A minibinder against a Triticeae GDSL esterase/lipase

The surface covered by the binder consisted mainly of an exposed loop on the target and the helices beside it. The target was a GDSL esterase/lipase from Triticeae, possibly a single domain of the protein, and the binder was 66 residues long. All structures and outcomes described here were computed, and no affinity was measured.

Target sequence: MVQELIAEGAVDLIVPGVMPTGCFPVYLNMLDMPAHEYGARSGCIRQYNTFSWVHNAHLKRALEKLRPKYPNVRIIYGDYYTPVVQFMLQPEKFGFYKQLPRACCGAPGSVAKAAYNFNVTAKCGEPGATACADPTTHWSWDGIHLTEAAYGHIARGWLYGPFADQPIVQSS

Starting binder: MINLSKVIKIAKKEYPELGFKDNEELLPYDIKEKKDYSIYYFKTDDGRKFKFIVDKDGNVIKLKII

The target's loop ran from Y38 to G43, flanked by helices carrying H36 and E37 on one side and R46 and Q47 on the other. The binder met this region with its N-terminus, the start of its first helix and a loop around residues 22 to 25. Its first strand lay along the target's W53, H58 and R61. Each mutant was made from the running best, initially the starting design, and compared with it.

After L4→P + I8→M + P28→Q + E33→R, the binder was predicted to bind far more loosely, with no reliable placement on the target. Its L4 had packed against the target's R46 and Q47, P28 against W53, and E33 had formed a salt bridge with R61, while I8 only grazed R46. Proline lacks a backbone NH, and an arginine at 33 would face a like charge. Either could have hurt, but the changes were not separated.

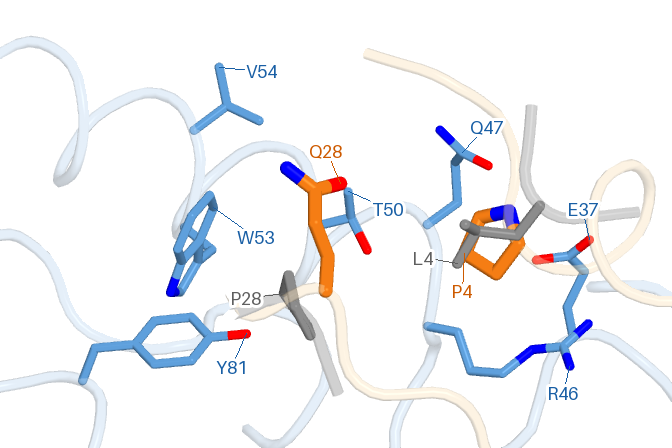
L4→P and P28→Q are overlaid on the earlier pose near the target's R46, Q47 and W53, with old side chains gray, new ones orange and target residues blue. In every panel, a dashed line is a polar contact in that particular model; the discussion ignores those that don't recur across predictions.

For N23→F, predicted binding deteriorated sharply, and no convincing complex emerged. The binder's N23 had rested against the target's H36 and A40, with a hydrogen bond between its backbone and that of A40. A bulky ring may not have fitted where the two backbones came so close.

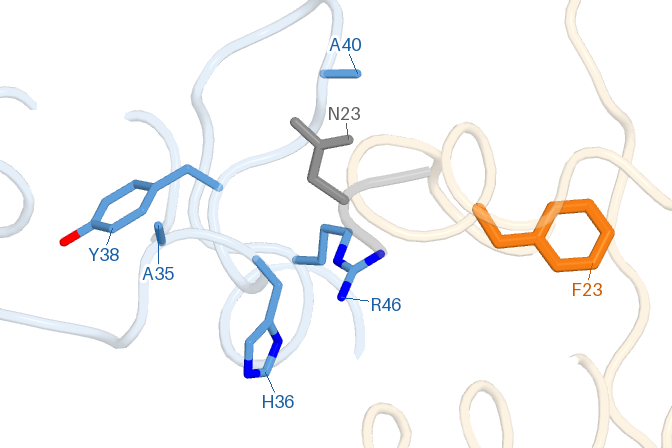
N23→F is overlaid on the earlier pose beside the target's H36, Y38 and A40.

The mutant E25→D had about the same predicted affinity as the running best and was not kept. The binder's E25 had hydrogen-bonded to the backbone of the target's A40, R41 and S42, and to the S42 side chain. Aspartate preserved all these bonds, although the target's L89 lost its packing against binder residues 25 and 27. Consecutive backbone NH groups make a good pocket for a carboxylate, and this loop apparently accepted either length of acid.

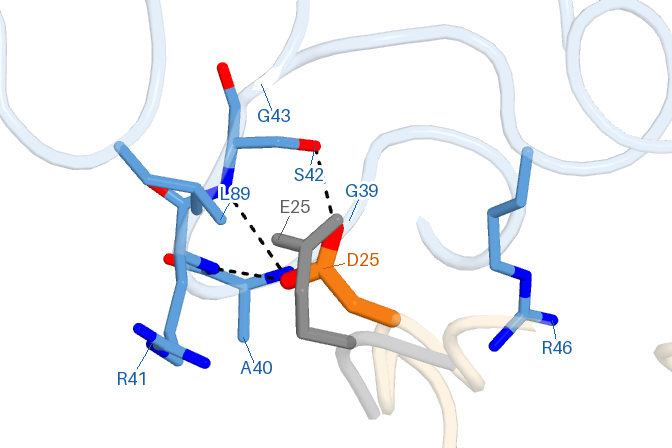
E25→D is shown with the target's G39 to G43, R46 and L89.

Relative to the running best, I8→N was predicted to disfavor complex formation. The binder's I8, in the first helix, had hardly reached the target's R46. Asparagine hydrogen-bonded to it, and the binder's N23 gained a bond to the backbone of the target's Y38. These gains did not explain the result. Asparagine suits helices poorly, so the cost may have lain within the binder.

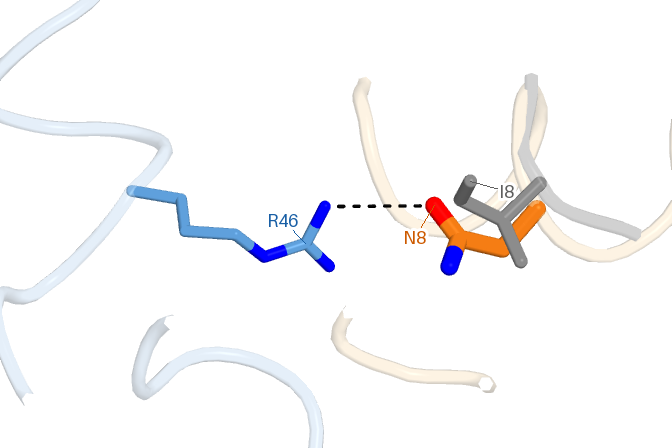
I8→N is shown beside the target's R46.

With E25→Y, binding was expected to be much looser, and the binder's position became uncertain. Tyrosine removed the carboxylate that had engaged the target's A40 to S42. Its large, neutral ring probably could not reproduce those hydrogen bonds.

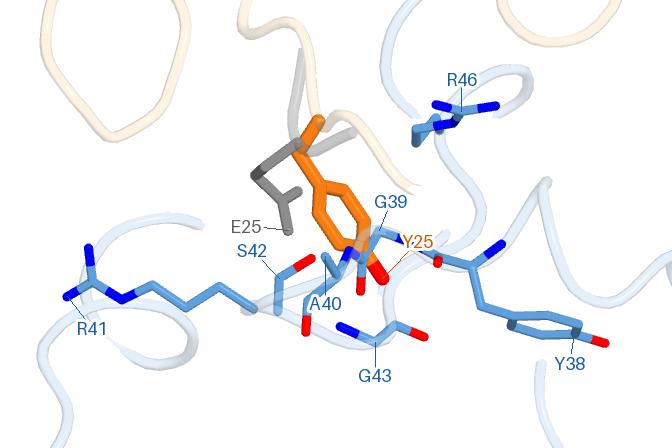
E25→Y is overlaid on the earlier pose against the target's Y38 to G43 and R46.

For I2→L + D22→N + L26→F + L27→S, modelled binding fell steeply and gave no dependable pose. The binder's I2 and D22 had made backbone hydrogen bonds to the target's Q47 and R46, respectively. L26 had only brushed R46, and L27 had packed against L89. Serine would offer L89 little hydrophobic surface, and asparagine removed a negative charge near R46, but the loss could not be assigned to one change.

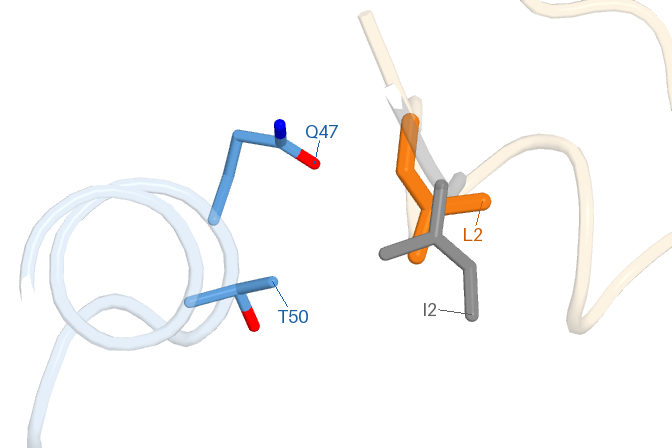
I2→L is shown near the target's Q47 and T50.

The mutant E25→S had far lower predicted affinity and could not be placed with confidence. Serine is small, so crowding was an unlikely cause. Its short, uncharged hydroxyl was probably no substitute for a carboxylate in the target's loop, which suggested that polarity alone was insufficient.

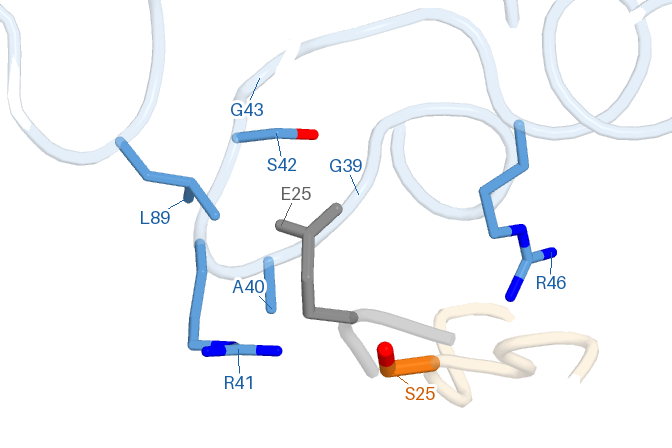
E25→S is shown with the target's G39 to G43, R46 and L89.

In the predictions, I2→L + L4→H + D22→S + Y29→M strongly disfavored the complex, leaving no trustworthy arrangement. The binder's I2, L4 and D22 had all held the target's R46 or Q47 through backbone hydrogen bonds, while Y29 lay at the fringe of W53. Side chains help position the backbone, so replacing these together may have disturbed the bonds indirectly.

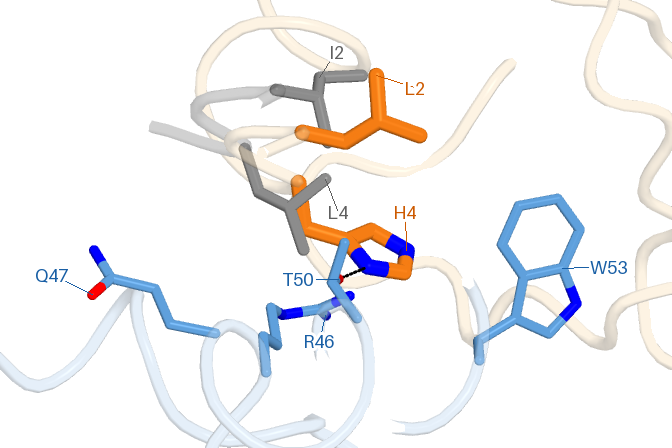
L4→H and I2→L are shown near the target's R46, Q47, T50 and W53.

After P28→V + Y40→R + F42→L + D45→V, the binder was predicted to bind much more weakly, without a settled pose. Its P28 had lain against the target's W53, and D45 had formed a salt bridge with R41 that valine could not make. The binder's Y40 and F42, on the second strand, had scarcely touched the target and may have mattered more to the fold. Their effects could not be told apart.

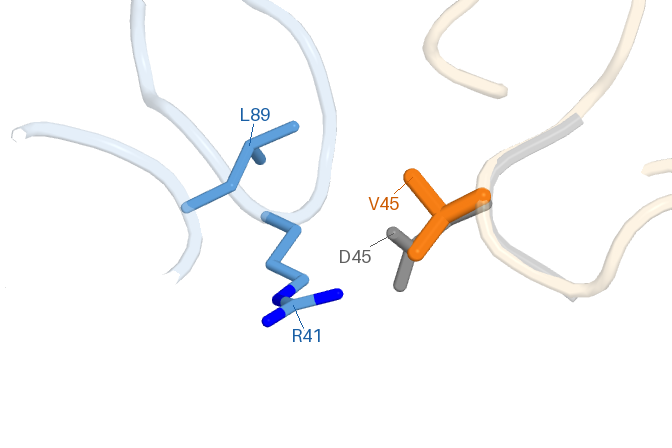
D45→V is overlaid on the earlier pose near the target's R41 and L89.

For E25→K, predicted binding worsened greatly, and no credible complex was found. Lysine's positive tip donates hydrogen bonds and cannot accept them. That was likely a poor match for the backbone NH groups of the target's loop, especially with R41 and R46 nearby.

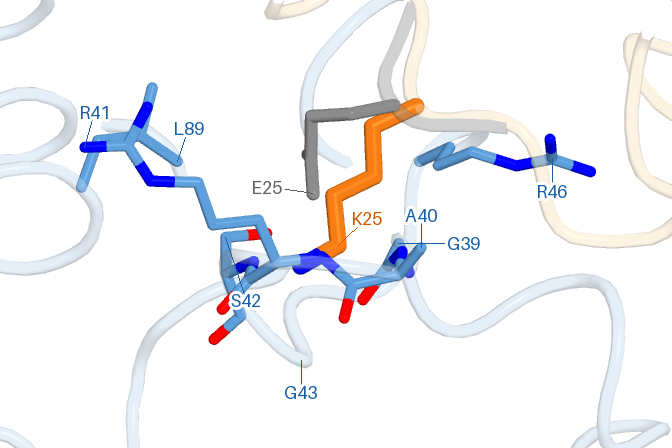
E25→K is overlaid on the earlier pose at the target's G39 to G43, R46 and L89.

The mutant D22→E + E24→I + L26→V + F42→Y had much lower computed affinity and no well-defined pose. The backbones of the binder's D22 and E24 had both hydrogen-bonded to the target's R46, whereas L26 and F42 were marginal contacts. Isoleucine and valine branch close to the backbone and might have reshaped the loop on either side of E25, though neither was tested alone.

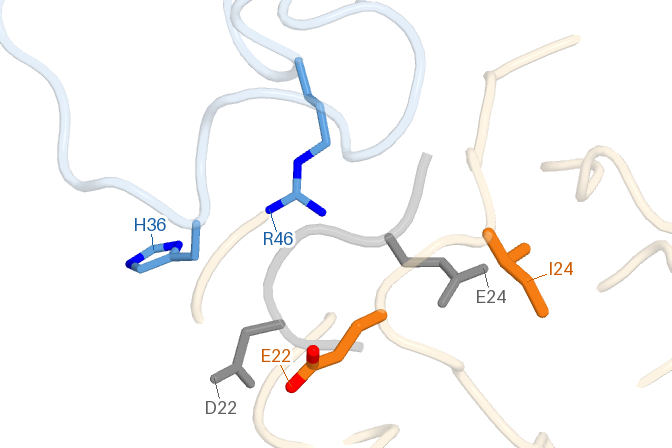
E24→I and D22→E are overlaid on the earlier pose near the target's H36 and R46.

Relative to the running best, L4→Y was predicted to disfavor binding strongly. The tyrosine still packed against the target's R46 and Q47, and it also reached E37 and hydrogen-bonded to T50. However, the backbone bonds from binder residues 2 and 4 to Q47 disappeared, as did the bonds from the binder's S5 to E37 and its D22 to R46. The larger ring seemed to gain contacts by displacing the backbone around it.

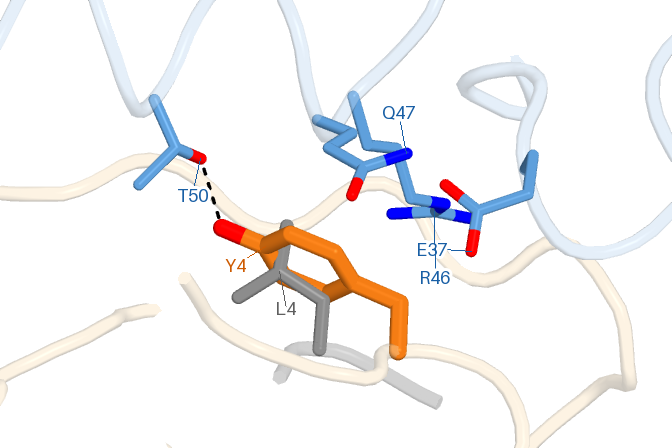
L4→Y is shown among the target's E37, R46, Q47 and T50.

After I31→L, the binder was predicted to bind more tightly, and this mutant became the running best. Leucine, in the first strand, kept the packing against the target's W53 and added A57. The target's R61 lost its hydrogen bond to the backbone of residue 31 and its salt bridge with the binder's D30. Leucine's shape may have fitted this nonpolar patch well enough to outweigh those exposed polar interactions.

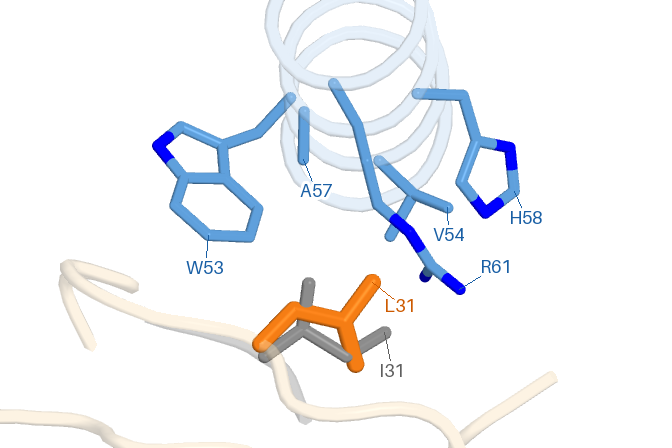
I31→L is shown against the target's W53, V54, A57, H58 and R61.

For L4→V + V7→S + E24→Q + D30→K, predicted binding improved, and all four changes joined L31 in the running best. The binder's V4 packed against the target's R46 and T50 in place of R46 and Q47, while keeping its backbone bond to Q47. Q24 retained the backbone bond to R46, and the binder's S5 gained a hydrogen bond to that arginine. Residue 7 still had no lasting target contact, and residue 30 still only skimmed W53. A compact valine may have let the helix sit better, but no mutant isolated its contribution.

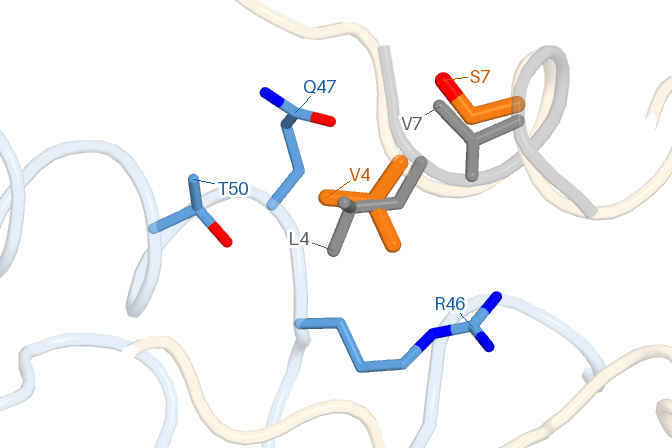
L4→V and V7→S are shown with the target's R46, Q47 and T50.

The mutant Q24→D had lower predicted affinity than the new running best. Binder residue 24 lost its backbone bond to the target's R46, and the binder's S5 and D22 lost their bonds to R46 too. New contacts with the target's H36 and R41 apparently did not compensate. Glutamate had supported the backbone bond earlier, so aspartate's shorter side chain or backbone preferences were likelier causes than its charge.

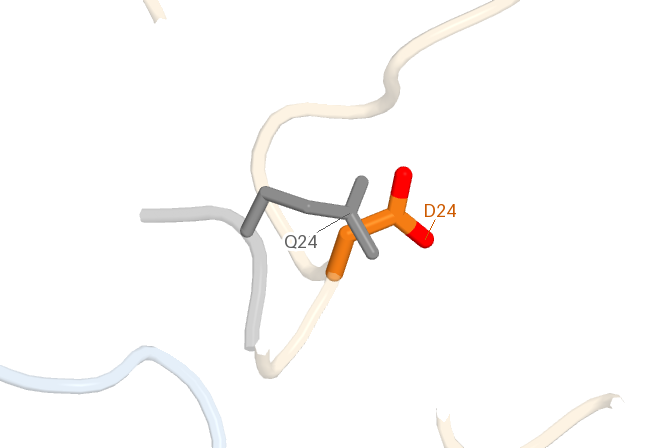
Q24→D is shown with the old binder overlaid on the new pose and no target residue close enough to draw.

In the model, K35→E left complex formation essentially unaffected, and it was not carried forward. Neither residue at this binder loop position made a persistent contact with the target, which probably explained why reversing the charge mattered so little.

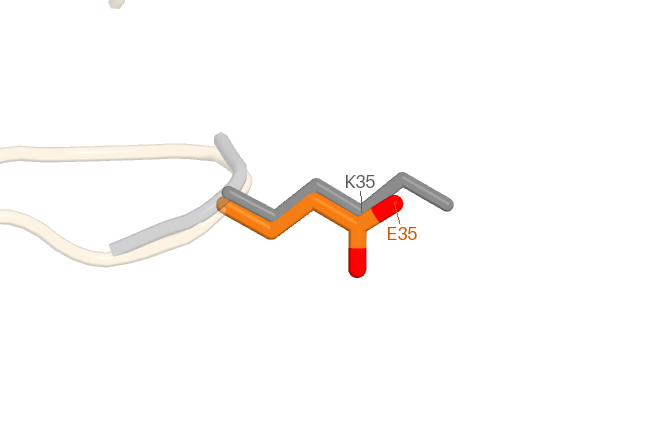
K35→E is shown with no target residue close enough to draw.

After E25→M + Y29→H + K30→L + E33→D, binding was expected to be far looser, and the pose was unresolved. Binder residues 29 and 30 had been peripheral to the target's W53, while E33 had packed against and hydrogen-bonded to H58. Methionine has roughly glutamate's reach but no carboxylate for the target's loop. The earlier single changes made E25→M the leading suspect, without clearing the others.

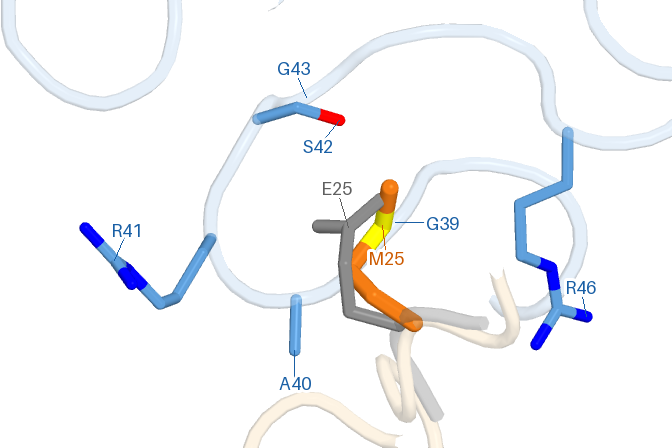
E25→M is overlaid on the earlier pose at the target's G39 to G43 and R46.

For Q24→M + E25→I + L27→V + E33→L, predicted binding deteriorated severely, with no reliable docking. Nonpolar side chains replaced the binder's acids at the target's loop and at H58. The binder's L27, which had packed against L89, was shortened, and Q24, whose backbone had held R46, was replaced. Losing the carboxylate at 25 could have been enough, although the other changes may have contributed.

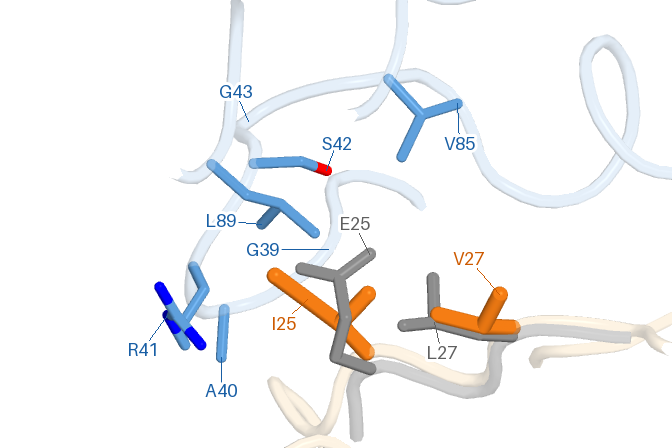
E25→I and L27→V are overlaid on the earlier pose near the target's G39 to G43, V85 and L89.

The mutant L31→E had lower predicted affinity than the running best. Glutamate still touched the target's W53, and it added a hydrogen bond to H58 and both a salt bridge and a backbone bond to R61. Meanwhile the binder's E33 lost its hold on H58. The new acid may have competed with its neighbor, and placing a charge against tryptophan probably cost some favorable hydration.

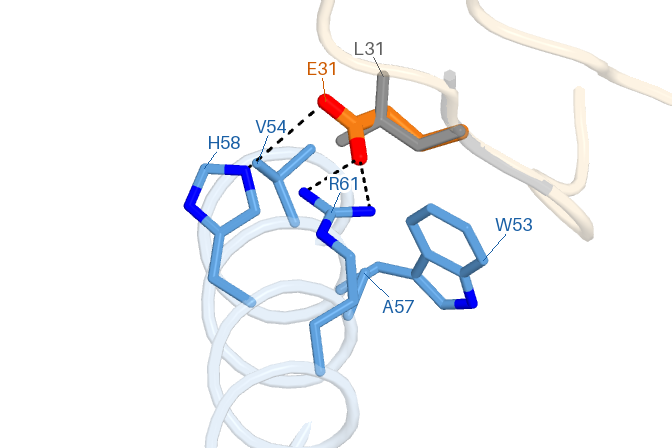
L31→E is shown with the target's W53, V54, A57, H58 and R61.

The best design overall carried L4→V + V7→S + E24→Q + D30→K + I31→L. It was predicted to bind better than the starting design, and its interface was modelled with confidence.

Final binder: MINVSKSIKIAKKEYPELGFKDNQELLPYKLKEKKDYSIYYFKTDDGRKFKFIVDKDGNVIKLKII

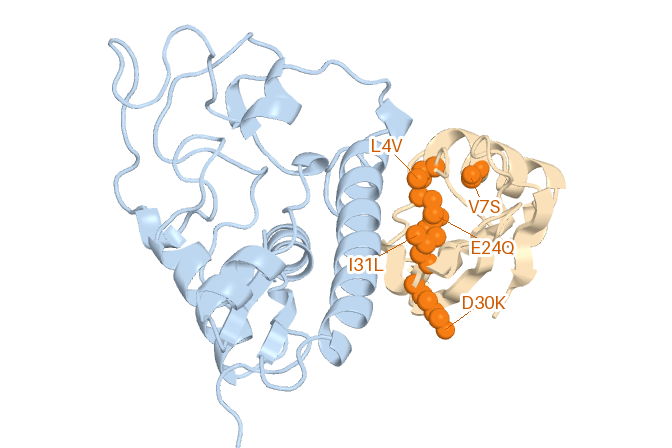
The whole final complex is shown with the target pale blue, the binder pale orange and side chains that differ from the start as orange spheres.

The predictions most clearly favored an acid at binder position 25, facing the target's A40 to S42. Glutamate and aspartate performed similarly, and every other residue tried there, alone or in combination, came with a large predicted loss. Around it, they favored keeping asparagine over phenylalanine at 23, and a loop whose backbone at 22 and 24 could hold the target's R46. Glutamine or glutamate at 24 allowed this, while aspartate did not.

At the binder's N-terminal end, the favored designs had a modest aliphatic residue at 4, valine or leucine, with backbone bonds to the target's Q47, and kept isoleucine at 8. Along the first strand, the predictions preferred leucine at 31 against the target's W53. The binder's M1, S5, L27, P28, E33 and D45 completed the interface, though none was tested alone. The predictions argued against aromatic bulk at 4 or 23, against losing the acid at 25, and against polar replacements at 8 or 31, even when these added hydrogen bonds.